Substitutions in a minibinder against DNA-3-methyladenine glycosylase II

The target was DNA-3-methyladenine glycosylase II from Alphaproteobacteria.

Target sequence: MKPIYWNDAIRKLGASDPILKKIIDKNQDKVLTTRRNAFDTLIKAIIGQQISVKAAESVYNKLVDRIGPIVNPKIVQSCQRQTLKQVGLSRQKVDYILNISEFFIQNPDLVSDEYLEKASIADITNNFIKIKGIGSWTVEMFLIFYAMKPDILPLKDIGLLNAIKNVYNLRQLSKEDQLEKIVEISDCWRPYRTVATWYLWLFIDDELVEY

Starting binder sequence: MSELYRKYRRKFRALYRDLRERGADDVQKYLAFITTDNELDDEGRAQGYTLEELQEMLRRILADQGVEEWAPKLM

Folding the sequences together gives this model.
């Protein structure tokens, strides 16, 4: 389902940023979608930590092939660690996935769709960051792809930084000047930094980024 | 330098040579890498190495092979 802010976001971003307007215009048939499952979204975000989107998708598909849809924390929790490693997960990611499974089993009220739809960004962040293996980037992926918050900016995402440097021709600048320009450019995307981020991911990956 | 380090330096060197000769794509590189890294982890943990010691061994092995850029994506 399309986010309610989407049409307003693409209009305002396109009016204020001619470079984004070109990317938006080429991708008018594409929109951010949600996987509609909090557990699945977090597991896929863990899988994607520090690896390419294509590698993450391959590992995720192998996991689904081995144990079925990633919607039941009890099924994941019951898996042997070696089974999870065999699909292409590091030992640390296996630990993180099992930690998330336990959190979902032990805290059903904090992970229900009803709670998560009403919870603030701060509440979601505070609850999830306590889980070993979940850092700010993983919470940001959840806020974008499950909660569809309009103004998330994952500044430590290597794909996003590379996309900005390429699209806005920043690579001739020093690394310090690149960072300063990235902050200036992204600040102009407010209050729709999620939407700008998503289109820039489309530009660099030539496929939908989906968590 | 431990025997574990020398063993896996040889294994990773052979792995990267093979991947380069085959023109492996990023997914193939990752799956081959993580399989070998998981073997290092399993063997090292069985010998009593800590996670931090094994991560440092891996970092040094990747630097020795000229593929340090892989390390941030694997942490």
């Amino acid at each position: 389902m399309k986010p309610i802010y989407w049409n307003d976001a693409i209009r305002k971003l396109g009016a204020s940023d001619p470079i984004l307007k070109k990317i938006i215009d080429k991708n008018q048939d594409k929109v951010l979608t949600t996987r509609r499952n909090a557990f699945d979204t977090l597991i896929k975000a863990i899988i994607g930590q520090q690896i390419s989107v294509k590698a993450a998708e391959s590992v995720y598909n192998k996991l689904v092939d081995r144990i079925g849809p990633i919607v039941n924390p009890k099924i994941v929790q019951s898996c042997q660690r070696q089974t999870l490693k065999q699909v292409g997960l590091s030992r640390q990611k296996v630990d993180y996935i099992l930690n998330i499974s336990e959190f979902f089993i032990q805290n059903p009220d904090l992970v229900s769709d009803e709670y998560l739809e009403k919870a603030s960004i701060a509440d979601i962040t505070n609850n999830f960051i306590k889980i070993k293996g979940i850092g700010s980037w993983t919470v940001e992926m959840f806020l974008i792809f499950y909660a569809m918050k309009p103004d998330i900016l994952p500044l430590k995402d290597i794909g996003l930084l590379n996309a900005i440097k390429n699209v806005y021709n920043l690579r001739q600048l020093s690394k310090e000047d690149q960072l300063e320009k990235i902050v200036e450019i992204s600040d102009c995307w407010r209050p729709y930094r999620t939407v700008a981020t998503w289109y820039l991911w489309l530009f660099i990956d030539d496929e939908l980024v989906e968590y | 330098m431990s025997e574990l380090y020398r063993k896996y330096r040889r294994k990773f060197r052979a792995l990267y040579r093979d991947l380069r000769e085959r023109g492996a794509d990023d997914v193939q590189k990752y799956l081959a890498f993580i399989t070998t890294d998981n073997e290092l982890d399993d063997e090292g943990r069985a010998q009593g190495y800590t996670l931090e010691e094994l991560q440092e061994m891996l970092r040094r092995i990747l630097a020795d092979q000229g593929v340090e850029e892989w390390a941030p994506k694997l942490m």

All structures and binding outcomes here are predictions drawn from modeled interfaces, and none was measured.

1. The first candidate carried K73Q and was predicted to leave the stability of the complex about the same. Lys73, in the binder's fourth helix, rested against Gln50 in a target loop, and glutamine kept that contact. The positive charge therefore seemed dispensable here. The starting design remained the parent sequence.

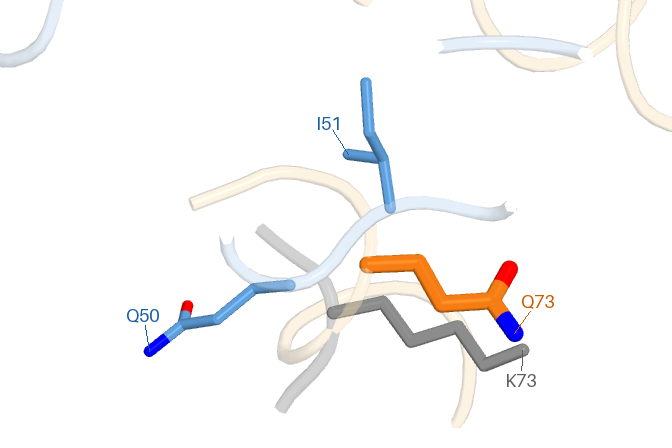
K73Q near target Gln50 and Ile51, with the old side chain in gray, the new one in orange and target residues in blue. These views use one predicted model apiece and draw its polar contacts as dashes; a bond that most other predictions lack is treated as absent in the text.

2. L31I and I34S together were predicted to destabilize the complex severely. Both lay in the binder's second helix, where Leu31 only grazed target Ser58, Val59, Lys62 and Val87, and Ile34 lay against target Gly88 and Ser90. The candidate could not be placed reliably, so its contacts were unknown. A small, polar serine may have left the loop uncovered, or isoleucine's branching near the backbone may have fitted poorly at position 31. Neither was kept.

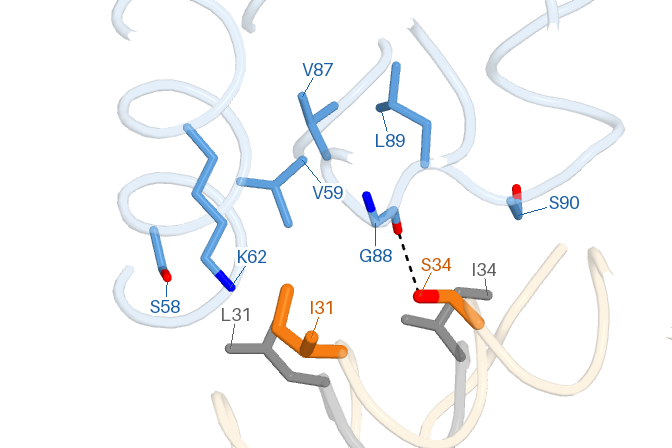
L31I and I34S with target Ser58, Val59, Lys62 and the stretch from Val87 to Ser90.

3. With Y30F, the prediction was a large loss of stability. Tyr30, in the binder's second helix, set its ring against target Ile51, Ala55 and Val59 and hydrogen-bonded to the backbone of target Gly88. Phenylalanine preserved the nonpolar contacts but had no hydroxyl to make the bond. This pointed to the hydroxyl as an important anchor, and the parent sequence retained tyrosine.

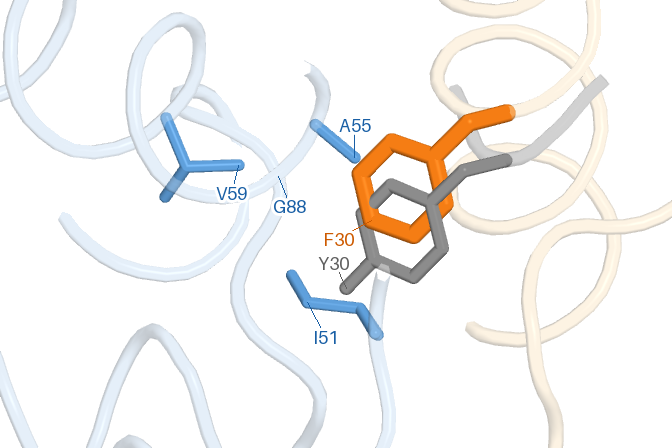
Y30F among target Ile51, Ala55, Val59 and Gly88.

4. Combining V27M with R45Q was predicted to leave the complex much less stable. In the binder's second helix, Val27 had touched target Lys54, while Arg45 had leaned against target Arg91 despite their shared positive charge. Glutamine might have eased that repulsion, but no dependable binding arrangement emerged. The longer methionine may have fitted badly, or Arg45 may have supplied useful packing. The two effects could not be separated, and both substitutions were dropped.

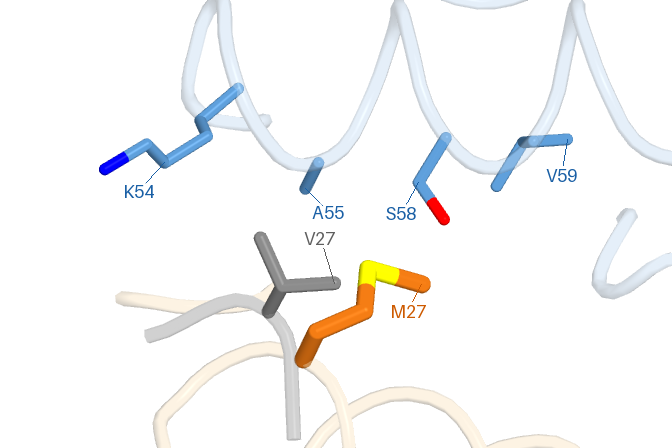
V27M beside target Lys54, Ala55, Ser58 and Val59.

5. The candidate with I34L and L74F was predicted to be strongly destabilized. The binder's Ile34 had covered target Gly88 and Ser90, whereas Leu74, in its fourth helix, had only brushed target Gln50 and Ile51. The new placement was too uncertain to interpret. Leucine is about as hydrophobic as isoleucine, so any fault at position 34 probably concerned shape, although the larger ring at 74 could also have contributed. The parent sequence was unchanged.

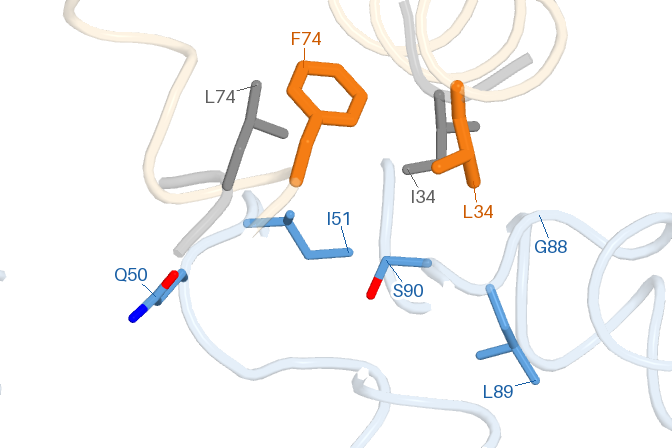
I34L and L74F with target Gln50, Ile51, Gly88, Leu89 and Ser90.

6. P72R and K73Y, both in the binder's fourth helix, made little difference to predicted stability. Arg72 skimmed target Gln50 as proline had, and Tyr73 lay against target Ile51 instead of Gln50. Elsewhere, binder Asp26 gained a hydrogen bond to target Ser52, and binder Val27 reached target Ala55. Meanwhile, binder Arg45 and Leu51 lost their packing against target Arg91 and Gln92, respectively. The gains and losses may have offset each other, and the pair was not adopted.

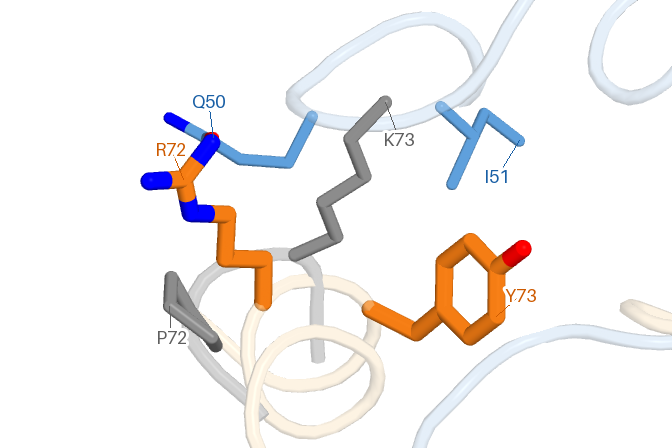
K73Y and P72R near target Gln50 and Ile51, with the old binder laid onto the new pose.

7. Y30G was predicted to destabilize the complex sharply. Glycine removed both the ring that had met target Ile51, Ala55 and Val59 and the hydroxyl that had bonded to target Gly88. Its flexibility also tends to weaken helices. Any of these effects could have explained why the model found no trustworthy position for the binder, and Tyr30 stayed.

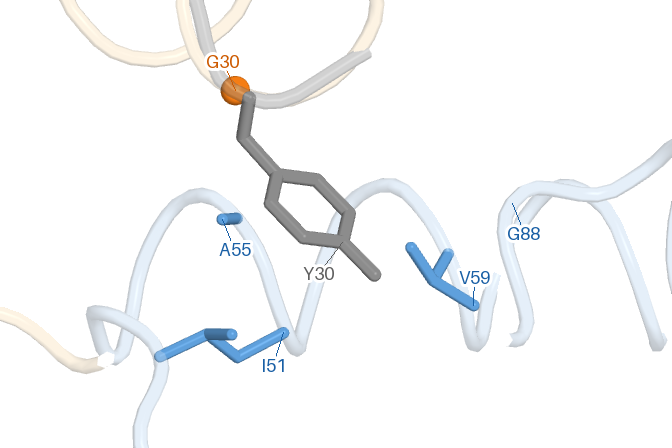
Y30G with target Ile51, Ala55, Val59 and Gly88, the variant laid onto the earlier design's pose.

8. L31F and D64E together were predicted to stabilize the complex. Where the binder's Leu31 had made only glancing contact, Phe31 settled against target Ser58, Val59, Lys62 and Gly88. The broader ring appeared to fill space between the target helix and the neighboring loop. Position 64, in the binder's third helix, had no persistent target contact with either acidic residue. Phe31 was thus the likelier source of the gain, though it was not tested alone. This candidate became the parent sequence, carrying both substitutions forward.

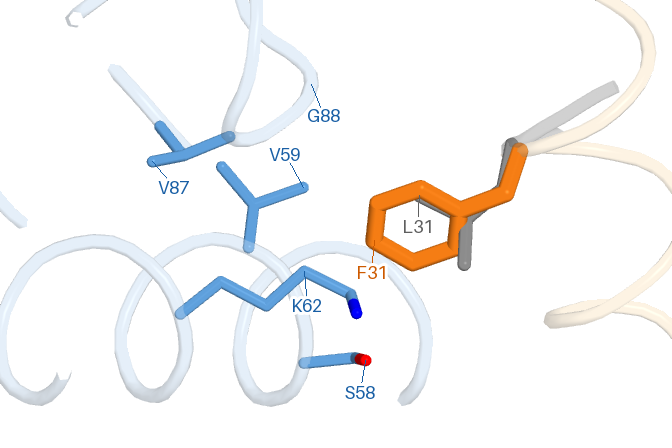
L31F among target Ser58, Val59, Lys62, Val87 and Gly88.

9. Pairing Y30F with N38D brought a steep fall in predicted stability. Asn38, in the binder's second helix, had lain against target Lys85 and hydrogen-bonded to the backbone of target Leu89. Aspartate might attract the lysine, but it cannot donate a hydrogen bond as asparagine's amide can. No reliable model of the complex was available to settle this. Because Y30F alone had been very costly in candidate 3, the effect of N38D remained unknown. Both were discarded.

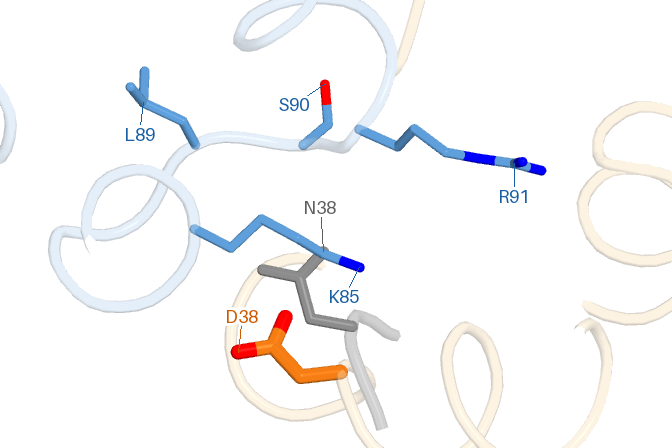
N38D near target Lys85, Leu89, Ser90 and Arg91, the variant laid onto the earlier design's pose.

10. V27F with M75V was predicted to destabilize the complex greatly. The binder's Phe27 left valine's partner, target Lys54, for target Ala55, Ser58 and Lys62. At the binder's tail, Val75 touched target Gln50, where methionine had made no lasting contact. These additions came with losses: binder Tyr30 parted from target Ala55, and binder Phe31 from target Ser58 and Val59. The new ring seemed to compete for surface that its aromatic neighbors already occupied. The parent sequence was retained.

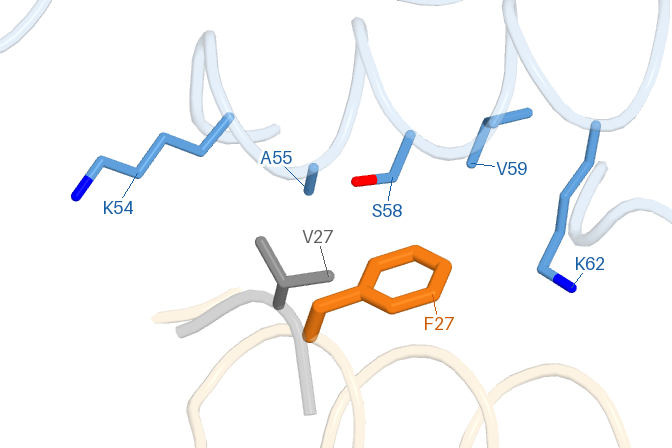
V27F against target Lys54, Ala55, Ser58, Val59 and Lys62.

11. Under K73E, the predicted stability of the complex held roughly level. The binder's Lys73 had simply rested on target Gln50. Glu73 hydrogen-bonded to that residue through its own backbone, bonded to target Ser90, and lay against target Lys93 in a salt bridge. The charge pairing made chemical sense, but exposed polar contacts often do little more than replace interactions with water, which may have been the case here. The substitution was not carried forward.

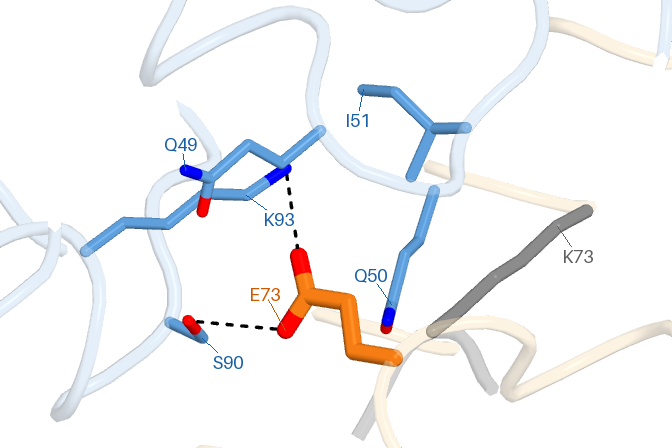
K73E with target Gln49, Gln50, Ile51, Ser90 and Lys93.

12. D41W and D42G were together predicted to cause a major destabilization. In the binder's second helix, Asp41 had formed salt bridges with target Lys85 and Arg91, and Asp42 had also paired with Lys85. Trp41 still lay against Arg91 but offered no negative charge, and Gly42 made no consistent contact. Binder Asn38 also lost its packing against Lys85, and binder Arg45 moved away from Arg91. This basic patch evidently favored acidic partners, although the share of each substitution was unresolved. Both aspartates were kept.

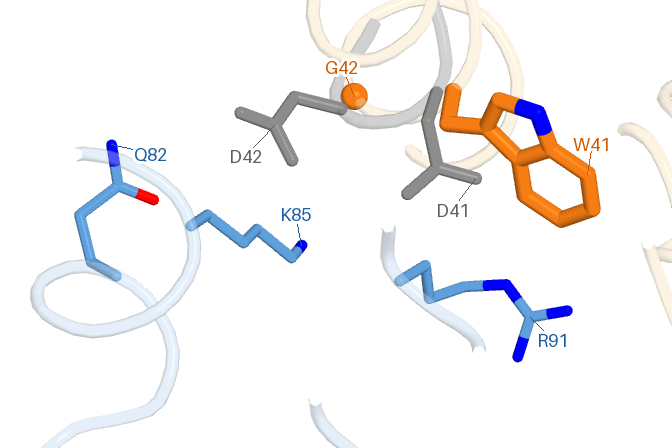
D41W and D42G facing target Gln82, Lys85 and Arg91.

13. L74F on its own was predicted neither to stabilize nor to destabilize the complex appreciably. The binder's Leu74 had no regular target contact in this parent sequence. Phenylalanine came only lightly against target Gln50 and Gln92, while binder Pro72 picked up a contact with target Ile51. Its tolerance here suggested that I34L had caused the loss in candidate 5, although the parent sequences differed. Leu74 was left in place.

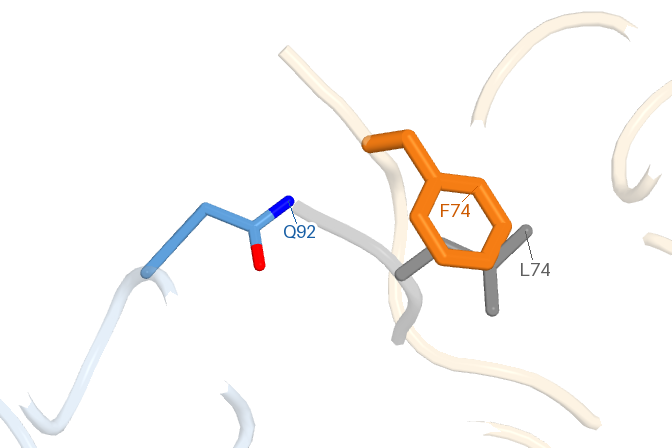
L74F near target Gln92.

14. The F31Y candidate was predicted to be about as stable as its parent sequence. Tyrosine preserved the binder ring's contacts with target Ser58, Val59, Lys62 and Gly88. It added hydrogen bonds to the backbone of Ser58 and Val59 and to the Ser58 side chain. Those bonds may only have repaid the cost of taking a hydroxyl out of water. In contrast to position 30, the ring alone seemed sufficient, and Phe31 remained.

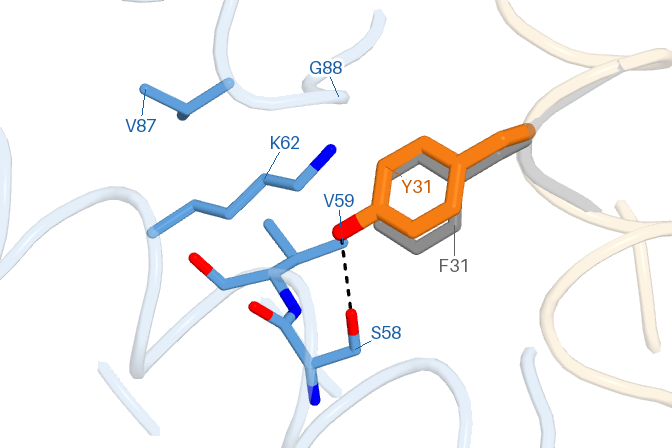
F31Y among target Ser58, Val59, Lys62, Val87 and Gly88.

15. For Y30L, the complex was predicted to be far less stable. The binder could not be positioned with any certainty. Leucine offered a nonpolar surface for target Ile51, Ala55 and Val59, but it could not reproduce tyrosine's hydrogen bond to target Gly88. Phenylalanine, glycine and leucine all lacked the hydroxyl and all fared poorly, which supported the importance of that bond. The parent sequence again kept Tyr30.

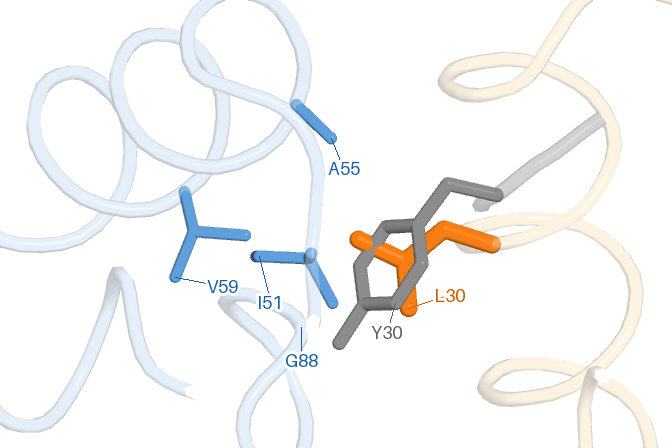
Y30L with target Ile51, Ala55, Val59 and Gly88.

16. T36F was predicted to stabilize the complex. Position 36 lay in the binder's second helix, but neither threonine nor phenylalanine had sustained contact with the target. New hydrogen bonds appeared elsewhere: from binder Asp26 to target Ser52, from binder Lys73 to the backbone of target Gln50, and between the backbone of binder Met75 and target Ser90. The ring may have altered the binder's internal packing and so adjusted its fit, but the mechanism was not established. This candidate became the parent sequence.

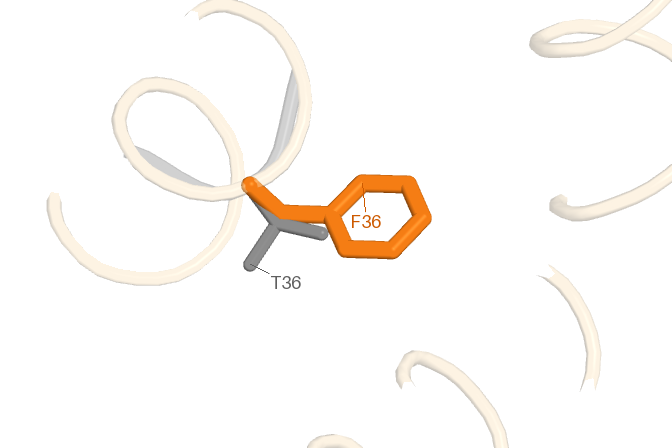
T36F, with no target residue close enough to be drawn.

17. F33M together with D37N raised the predicted stability of the complex. Both positions were in the binder's second helix, and neither engaged the target consistently before or after substitution. The pair exchanged a rigid ring for a flexible side chain and removed a negative charge, perhaps affecting the binder's own fold. The contacts did not explain the gain, and neither substitution could be credited separately. Both entered the parent sequence.

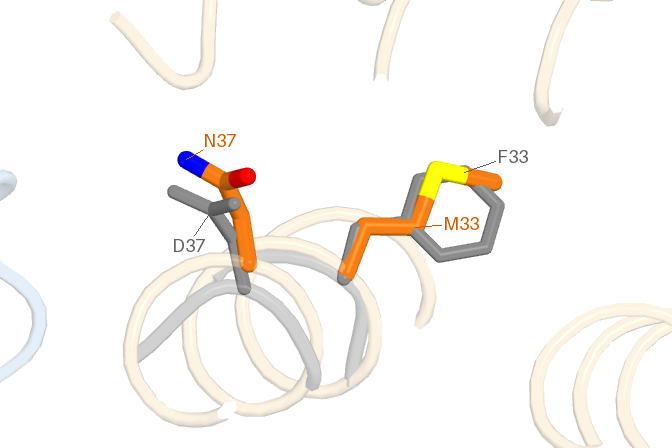
F33M and D37N, with no target residue close enough to be drawn.

18. M75V alone left predicted stability essentially unchanged. The binder's terminal Met75 had hydrogen-bonded through its backbone to target Ser90. Valine lost that bond and only grazed target Ser90 and Gln92, while binder Gln55 gained a hydrogen bond to Gln92. The tail seemed tolerant, which made V27F the likelier cause of the loss in candidate 10, allowing for the different parent sequence. Met75 was retained.

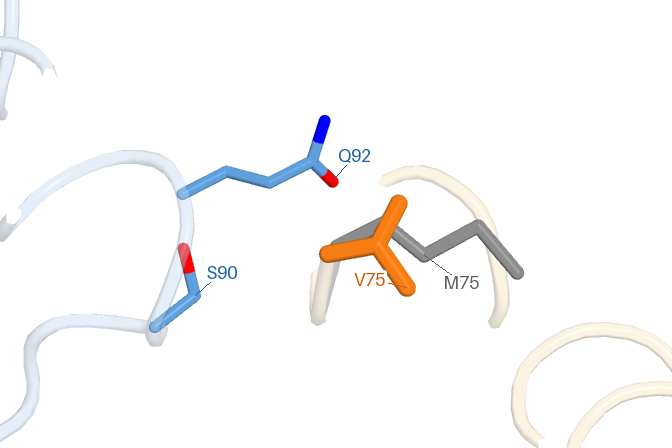
M75V beside target Ser90 and Gln92.

The best design overall was candidate 17, which carried L31F, F33M, T36F, D37N and D64E. It was predicted to form a far more stable complex than the starting design, and its interface was modeled with confidence.

Final binder sequence: MSELYRKYRRKFRALYRDLRERGADDVQKYFAMITFNNELDDEGRAQGYTLEELQEMLRRILAEQGVEEWAPKLM

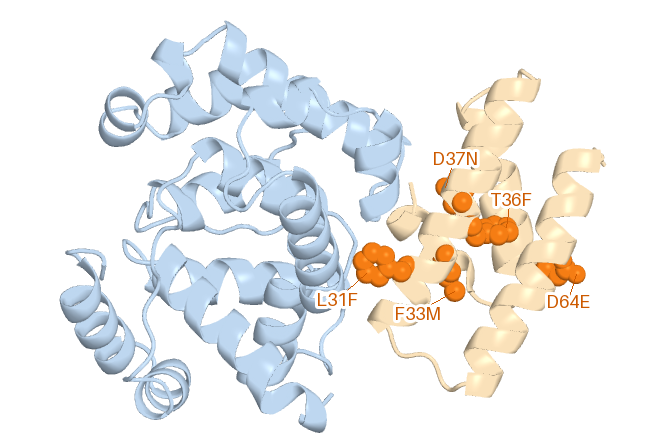
The whole final complex, with the target in pale blue, the binder in pale orange and side chains that differ from the start as orange spheres.

The predictions favored a binder whose second helix carried most of the interface. Position 30 called for tyrosine, with its ring on target Ile51, Ala55 and Val59 and its hydroxyl bonded to the backbone of target Gly88. Position 31 suited an aromatic ring, either phenylalanine or tyrosine, against target Ser58, Val59, Lys62 and Gly88. Paired substitutions gave less direct support for a compact valine at 27, isoleucine at 34 over the target loop from Gly88 to Ser90, and acidic residues at 41 and 42 facing target Lys85 and Arg91. Binder Asn38 maintained its bond to the backbone of target Leu89, though its necessity was not tested alone.

The changes to avoid, on these predictions, were removing the Tyr30 hydroxyl, stripping both acidic residues from positions 41 and 42, and probably enlarging Val27 or reshaping Ile34. Binder positions 72 to 75 accepted varied side chains, but extra contacts there brought no clear predicted benefit. Further predicted gains came from T36F and from F33M with D37N, none of which directly engaged the target.